# Side-chain swaps in a minibinder for an Archangium DUF4240 protein

Target, a DUF4240 domain-containing protein from Archangium (possibly a single domain of it): MSQDDIAPWFWEVIERCKPSLATLSEWLESAKREDVENFQRFYLDAATCVAEAWNGPVVDGIEFSEDSTEDFTAWVVSQGRSVWQQAVDSSANQEALVREYWRVSEGEPSAYVAWSTEGVRGEYAGYLAPEAIAHAVYERRFGEDLLDVLAG

Starting binder, 69 residues: GLTPREKKRVKINLTVDYTKYAFAVKQGNFKLAERVRRSIYQRASEGTPAGRRIKELIPKYEERVRRLL

A model of the two together, with the target as the first chain:
């Protein structure tokens, strides 16, 4: 997967909205249909790049599970282009990023430490991550789902 | 049981998971694809109302994804 396939505007949206799912959902509600589709595509591309570079470090005797790896990946993407690039460029950066992730998670890492749900509108309450919000907004606005768009 | 709103959230989250799966398959990342699929089945087996709903939906999603891929 090519790092160059992720448009700079994707990272601008992440930077503008982070860490607020409420702000992100507002952007998705007003964005063009094609931009919602591409946001989800770029989000998945970014996450995949991290997963492909992931070396699963053992830090302080703790090895990452599959679920914890996904959670860390989501956190990396949510930090923006610079942190994401560090994670993708070198497995050597992974230990430092894991320690920062644990620090901001107060030692209890989860996917949901990356994004705040404060202020999320009622129709999107209960969705905890950007990719779920993107699917929910897309279905509400256009009556179709992103599985067909991205896998078709 | 689940309220209608909770059922919709389960369906959306499951659609997201199958999107991640299909996306990984199309990229040839079969290790990642199987990790995602294992996670789906693990949640389906948790013995919660959401898990039971996921278990009901899996056959439709598996067939749907096979047709798309």
């Amino acid at each position: 997967m090519s790092q160059d396939d992720i448009a700079p505007w994707f990272w601008e949206v992440i930077e503008r909205c982070k860490p607020s799912l409420a702000t992100l959902s507002e952007w998705l509600e007003s964005a063009k249909r094609e931009d919602v589709e591409n946001f989800q595509r770029f989000y998945l591309d970014a996450a995949t790049c991290v997963a492909e570079a992931w070396n699963g470090p053992v830090v302080d005797g703790i090895e990452f599970s599959e679920d914890s790896t996904e959670d860390f990946t989501a956190w990396v993407v949510s930090q923006g282009r610079s942190v994401w690039q560090q994670a993708v460029d070198s497995s050597a950066n992974q230990e430092a990023l894991v320690r920062e992730y644990w620090r901001v998670s107060e030692g209890e890492p989860s996917a949901y430490v990356a994004w705040s749900t404060e202020g999320v509108r009622g129709e999107y309450a209960g969705y905890l991550a950007p990719e779920a919000i993107a699917h929910a907004v897309y279905e509400r606005r256009f009556g179709e789902d992103l599985l067909d768009v991205l896998a078709g | 049981g689940l309220t209608p709103r909770e059922k919709k959230r389960v369906k959306i989250n499951l659609t997201v998971d199958y999107t991640k799966y299909a996306f990984a398959v199309k990229q040839g990342n079969f290790k990642l694809a199987e990790r995602v699929r294992r996670s789906i089945y693990q949640r389906a087996s948790e013995g919660t109302p959401a898990g039971r709903r996921i278990k009901e939906l899996i056959p439709k999603y598996e067939e749907r994804v096979r047709r798309l891929l």

The site is largely helical and rich in acidic residues. Binder helix 1 runs from the target's G122–Y127 loop, past H135, to L44 and D45. Helix 2 faces target E66, and helix 3 covers target L147.

Every structure and change in binding described here is predicted, and none is measured. Each design is compared with the parent sequence, meaning the best one so far. Swaps always refer to binder residues.

## I12→L, T15→N and R35→L

In helix 1, I12 rests on target Y127 and A136, and T15 on target H135. R35, in helix 2, lies against target E66. Together these swaps seem to hurt predicted binding badly.

N15 hydrogen-bonds to target H135 and D145, and L35 touches target E66 and T69. However, L12 loses target A136, and binder R9 loosens its hold on the loop. Poorer packing may outweigh the new bonds, though no swap can be singled out.

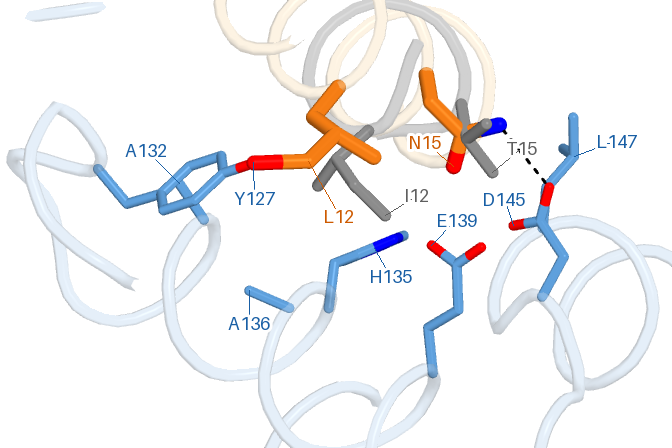
I12→L and T15→N near target Y127, H135, A136 and D145, with old side chains gray, new ones orange and target residues blue. These views use one predicted model apiece and draw its polar contacts as dashes; a bond that most other predictions lack is treated as absent in the text.

## R64→W

R64, in helix 3, forms salt bridges with target D145 and D148 and leans on L147. The modelled complex with R64→W is likely looser than the parent's.

Tryptophan touches all three and hydrogen-bonds to target D148, while binder Y61 loses target L147. A neutral ring probably cannot replace a positive charge between two aspartates.

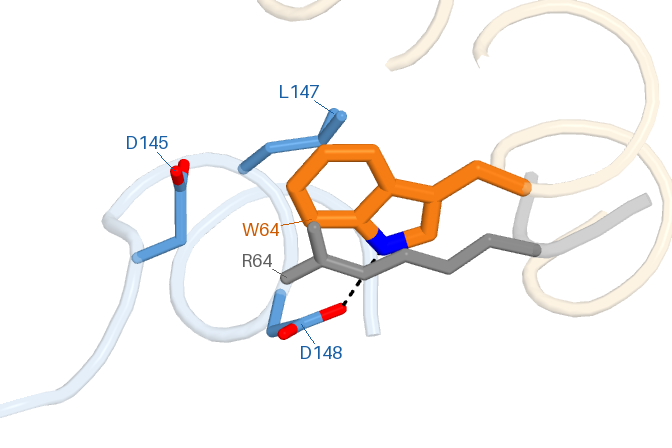
R64→W beside target D145, L147 and D148.

## R5→Y, I12→Y and R35→M

R5, early in helix 1, hydrogen-bonds to the backbone of target G122. I12 touches target Y127 and A136, and R35 target E66. In this binder, the trio reduces predicted binding.

Y5 bonds to the target's G126 backbone, M35 touches target E66 and T69, and Y12 keeps only target Y127. Binder R9 again loses loop contacts. Disturbed packing, or shedding two positive charges near an acidic surface, could be responsible.

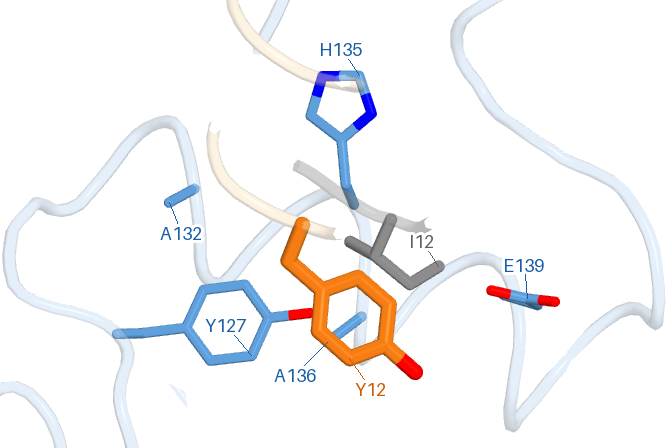
I12→Y near target Y127, H135 and A136.

## V16→L

V16, midway along helix 1, sits against target E131, A132 and H135. Predicted binding for V16→L is judged about equivalent to the parent's.

Leucine meets the same residues, so its extra carbon apparently adds little. The parent sequence stays.

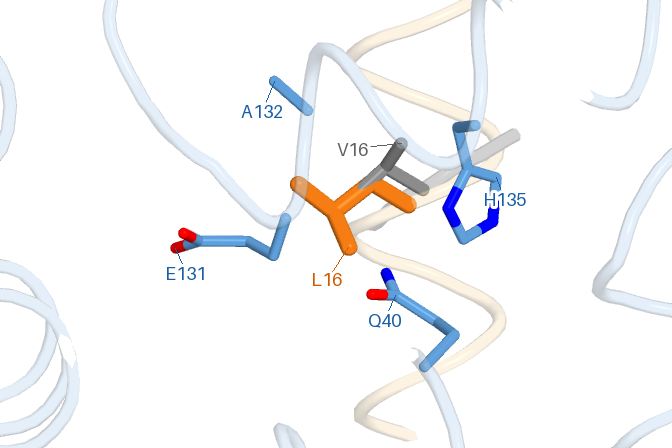
V16→L beside target E131, A132 and H135.

## N29→D

N29, in the loop after helix 1, only grazes target T48 and E52. After N29→D, the modelled interface is plausibly far less stable.

The binder adopts a different pose, in which D29 has no lasting contact. Repulsion from target E52 is a reasonable guess, since the swap adds negative charge at nearly constant size.

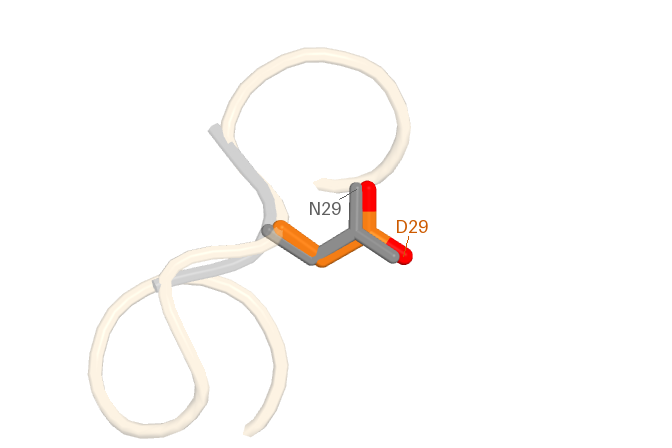
N29→D, with the old binder overlaid on the variant's pose and no target residue near enough to draw.

## I12→S, K20→R and S39→K

I12 touches target Y127 and A136. K20, in helix 1, pairs with target E70 and E131, while S39, in helix 2, brushes target D67. The predicted verdict on this set is that it destabilizes binding.

S12 hydrogen-bonds to target Y127 but gives up A136. R20 and K39 both pair with target E70, and the bridge to E131 disappears. Either loss could matter.

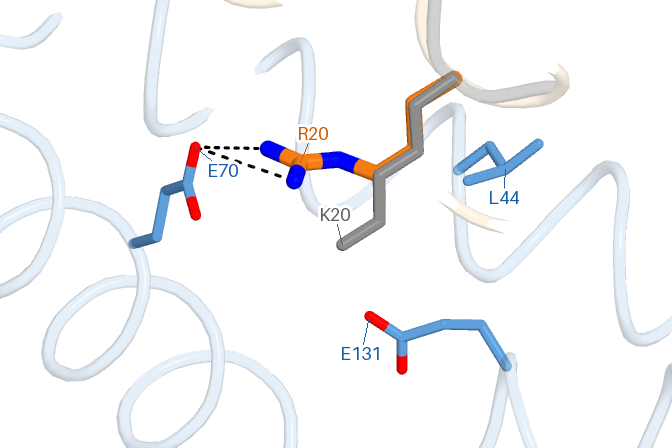
K20→R near target L44, E70 and E131.

## N13→E, K26→A and R64→K

In helix 1, N13 skims target Y127 and A132, and K26 hydrogen-bonds to the backbone of the target's last residues, A151 and G152. R64 bridges target D145 and D148. These swaps seem to do severe harm to predicted binding.

The model cannot place the binder reliably. Alanine cannot make K26's side-chain bonds, and E13 brings acid toward an acidic site, but the cause remains unresolved.

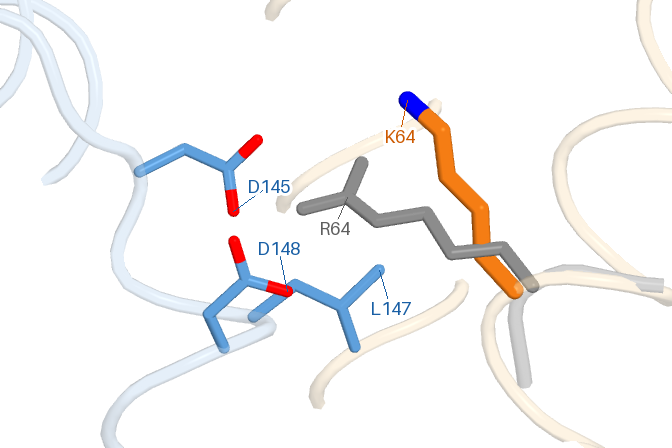
R64→K overlaid on the parent's pose, near target D145, L147 and D148.

## F23→Y

F23, late in helix 1, nestles against target R41, L44 and D45. The modelled complex with F23→Y is likely tighter than the parent's.

Tyrosine keeps that packing and adds a hydrogen bond to target D45. The hydroxyl probably helps by giving the acid a partner without sacrificing the ring. This design becomes the parent sequence.

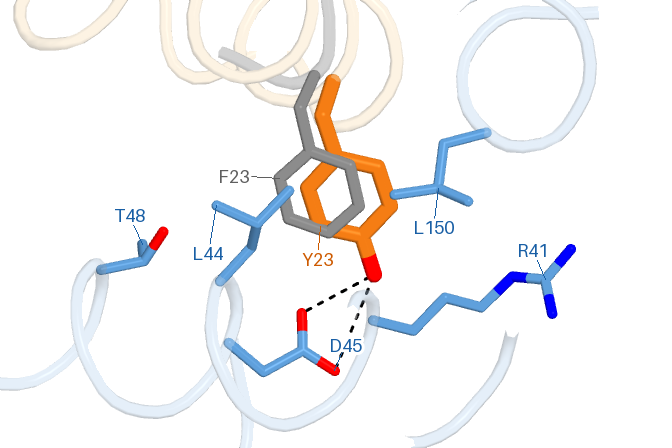
F23→Y beside target R41, L44 and D45.

## R5→K

In the current parent, R5 has no persistent target contact. Here R5→K leaves predicted binding essentially unaltered.

Lysine finds no steady partner either and preserves the charge, which may explain the indifference. The swap is not kept.

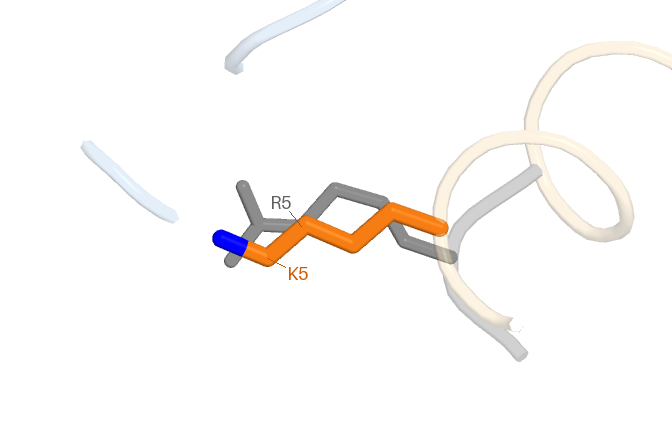
R5→K, with no target residue near enough to draw.

## R9→Y, L14→M and V16→I

Along helix 1, R9 lies on target G126 and Y127, L14 has no regular partner, and V16 meets target E131, A132 and H135. The variant's predicted binding is judged much the same as the parent's.

Y9 retains only target G126, M14 stays unengaged, and I16 matches valine's contacts. These positions appear tolerant, although opposing effects could cancel. The parent stands.

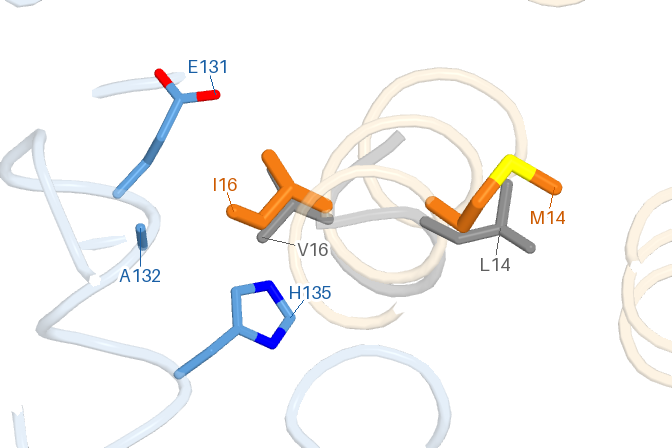
V16→I and L14→M, shown with target E131, A132 and H135.

## R38→H

R38, in helix 2, forms a salt bridge with target E66. After R38→H, the modelled interface is plausibly about as stable as before.

Histidine still touches target E66 without the bridge, suggesting that this ion pair contributes little. The parent keeps R38.

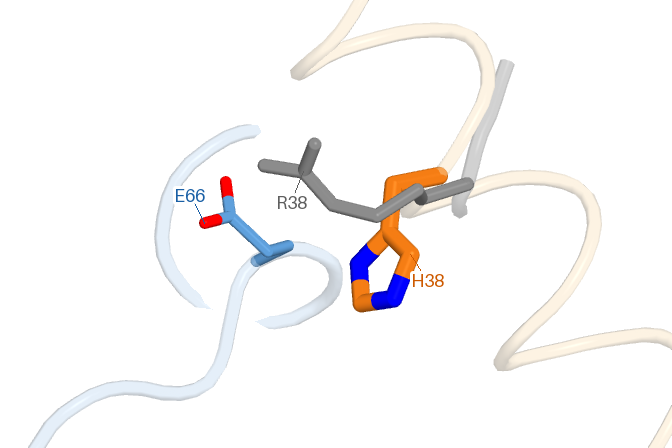
R38→H beside target E66.

## R35→I

R35 lies against target E66, a helical turn from binder R38. The predicted verdict on R35→I is roughly neutral for binding.

Isoleucine preserves the contact, so arginine's charge seems dispensable here. That makes position 35 a less likely culprit in the earlier combinations. The swap is not carried forward.

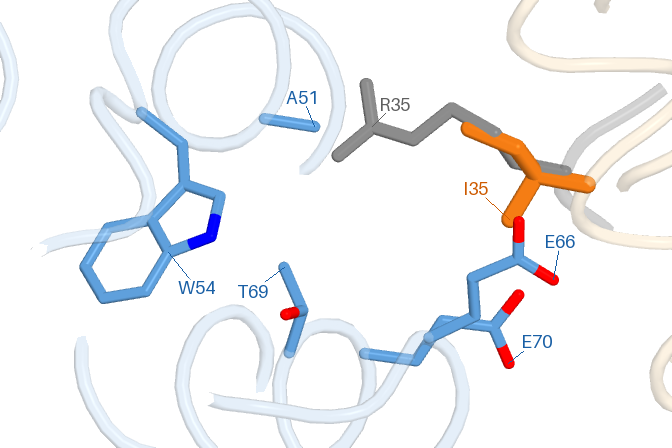
R35→I near target E66, T69 and E70.

## K20→T

K20 rests on target L44 and forms salt bridges with target E70 and E131. K20→T seems to hurt predicted binding greatly.

No dependable pose emerges. Threonine is short, uncharged and less comfortable in a helix, so the likely loss is a long cationic side chain reaching the glutamates.

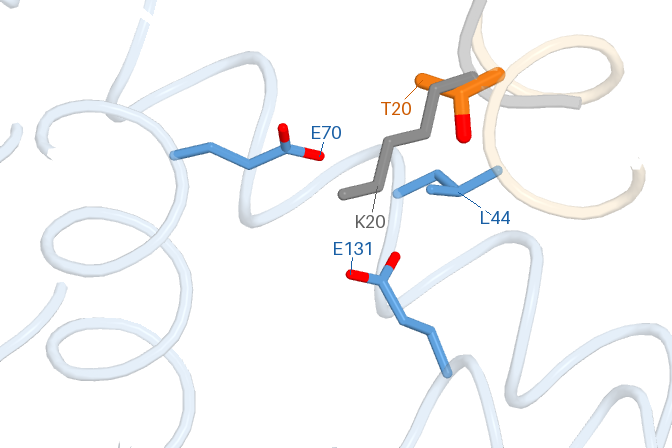
K20→T overlaid on the parent's pose, near target L44, E70 and E131.

## R5→K, K8→H and V16→A

R5 lacks a steady partner, K8 in helix 1 grazes target Y127, and V16 touches target E131, A132 and H135. The modelled complex with these swaps is likely tighter than the parent's.

K5 bonds to the target's G122 backbone and H8 to target E139, while A16 retains only target H135. Binder K11 gains a salt bridge to target E139, and binder I12 gains packing on target H135 and A136. Alanine may let the helix settle closer, but the credit cannot be divided, and R5→K alone changed little. All three enter the parent sequence.

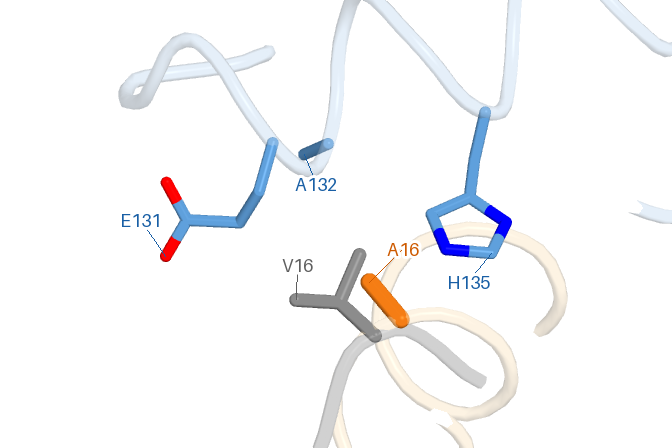
V16→A near target E131, A132 and H135.

## R9→V, A24→L and Q42→R

R9 bonds to the target's A125 backbone and lies on target G126 and Y127. A24 in helix 1 and Q42 in helix 2 make no consistent contact. In this binder, the combination boosts predicted binding.

V9 keeps the packing without the hydrogen bond, and binder K5 adds a bond to the target's E123 backbone. L24 reaches target T48, which binder L32 vacates, and R42 forms a salt bridge with target D67. The new contacts plausibly outweigh the losses, though no swap is isolated. This becomes the parent sequence.

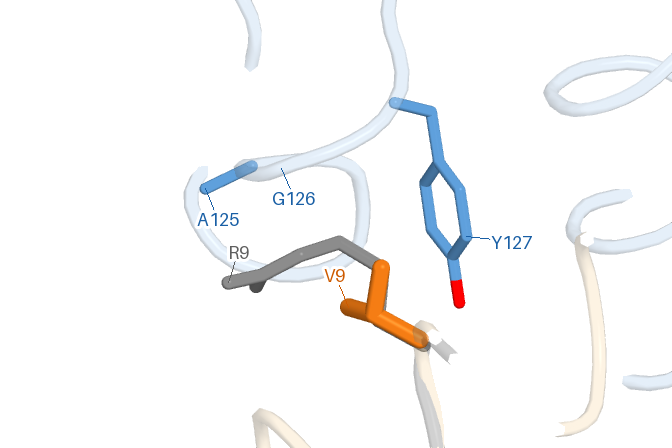
R9→V beside target A125, G126 and Y127.

## H8→Y

H8 hydrogen-bonds to target E139. Predicted binding for H8→Y is judged about level with the parent's.

Tyrosine makes the same bond and adds some packing on the glutamate, so either polar ring seems adequate. H8 stays.

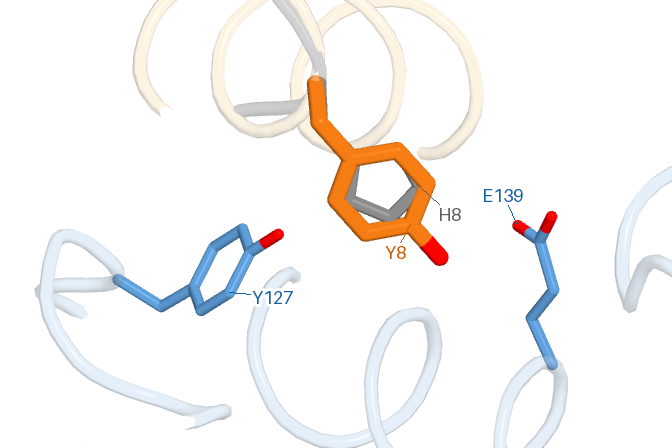
H8→Y near target Y127 and E139.

## I12→N, Y23→D and S39→G

I12 sits on target Y127, H135 and A136. Y23 lies against target R41, L44, D45 and L150 and hydrogen-bonds to D45, while S39 brushes target D67. After these swaps, the predicted interface is plausibly much less stable.

The binder's placement becomes uncertain. N12 removes a hydrophobic contact, D23 puts an acid where the ring met target D45, and G39 may weaken helix 2. Any of these could contribute.

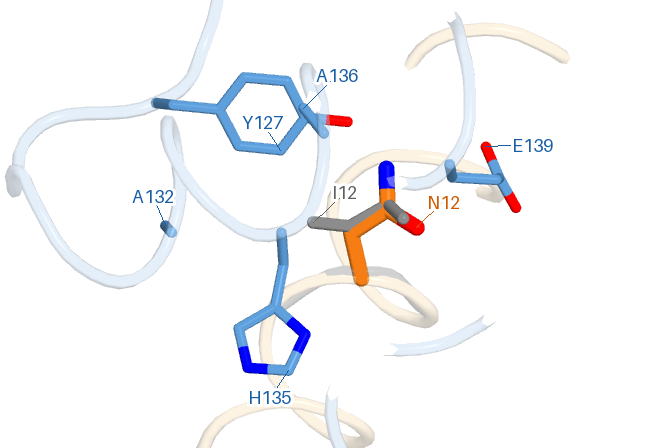
I12→N overlaid on the parent's pose, near target Y127, H135 and A136.

## The resulting binder

The best design carries R5→K, K8→H, R9→V, V16→A, F23→Y, A24→L and Q42→R. Its interface is modelled with confidence, and its predicted binding is far better than the starting binder's.

Final sequence: GLTPKEKHVVKINLTADYTKYAYLVKQGNFKLAERVRRSIYRRASEGTPAGRRIKELIPKYEERVRRLL

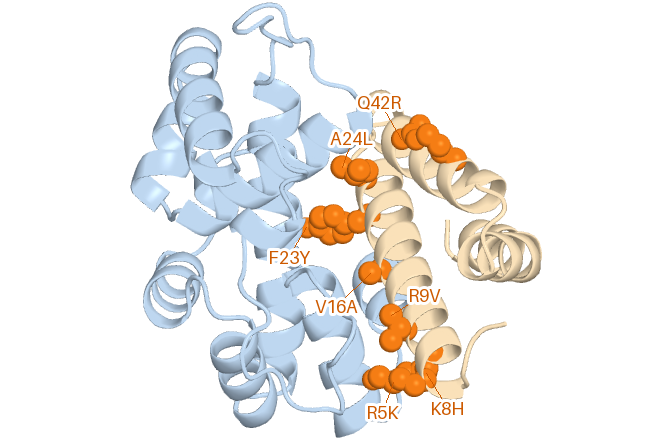
The final complex, with the target pale blue, the binder pale orange and side chains that differ from the start as orange spheres.

## What this target wants

The predictions favor hydrophobic packing along helix 1, flanked by positive charges that reach the target's acids. Single swaps give the clearest evidence. Position 23 prefers tyrosine, with its ring on target L44 and its hydroxyl toward D45. Position 20 favors a long cation such as lysine near target E70, and position 64 favors arginine between target D145 and D148.

Isoleucine at 12 looks worth keeping against target Y127, H135 and A136. Every design replacing it fares worse in the models, although each carries other swaps. Binder K26 holds the target's C-terminal backbone, and binder T19, Y61, V65 and L68 cover target L147, but none is tested alone.

K5, H8 and A16 are favored as one group, and V9, L24 and R42 as another. Positions 5, 8, 16, 35 and 38 tolerate some substitution. The predictions argue against aspartate at 29, a short neutral side chain at 20, and trading the charge at 64 for aromatic bulk.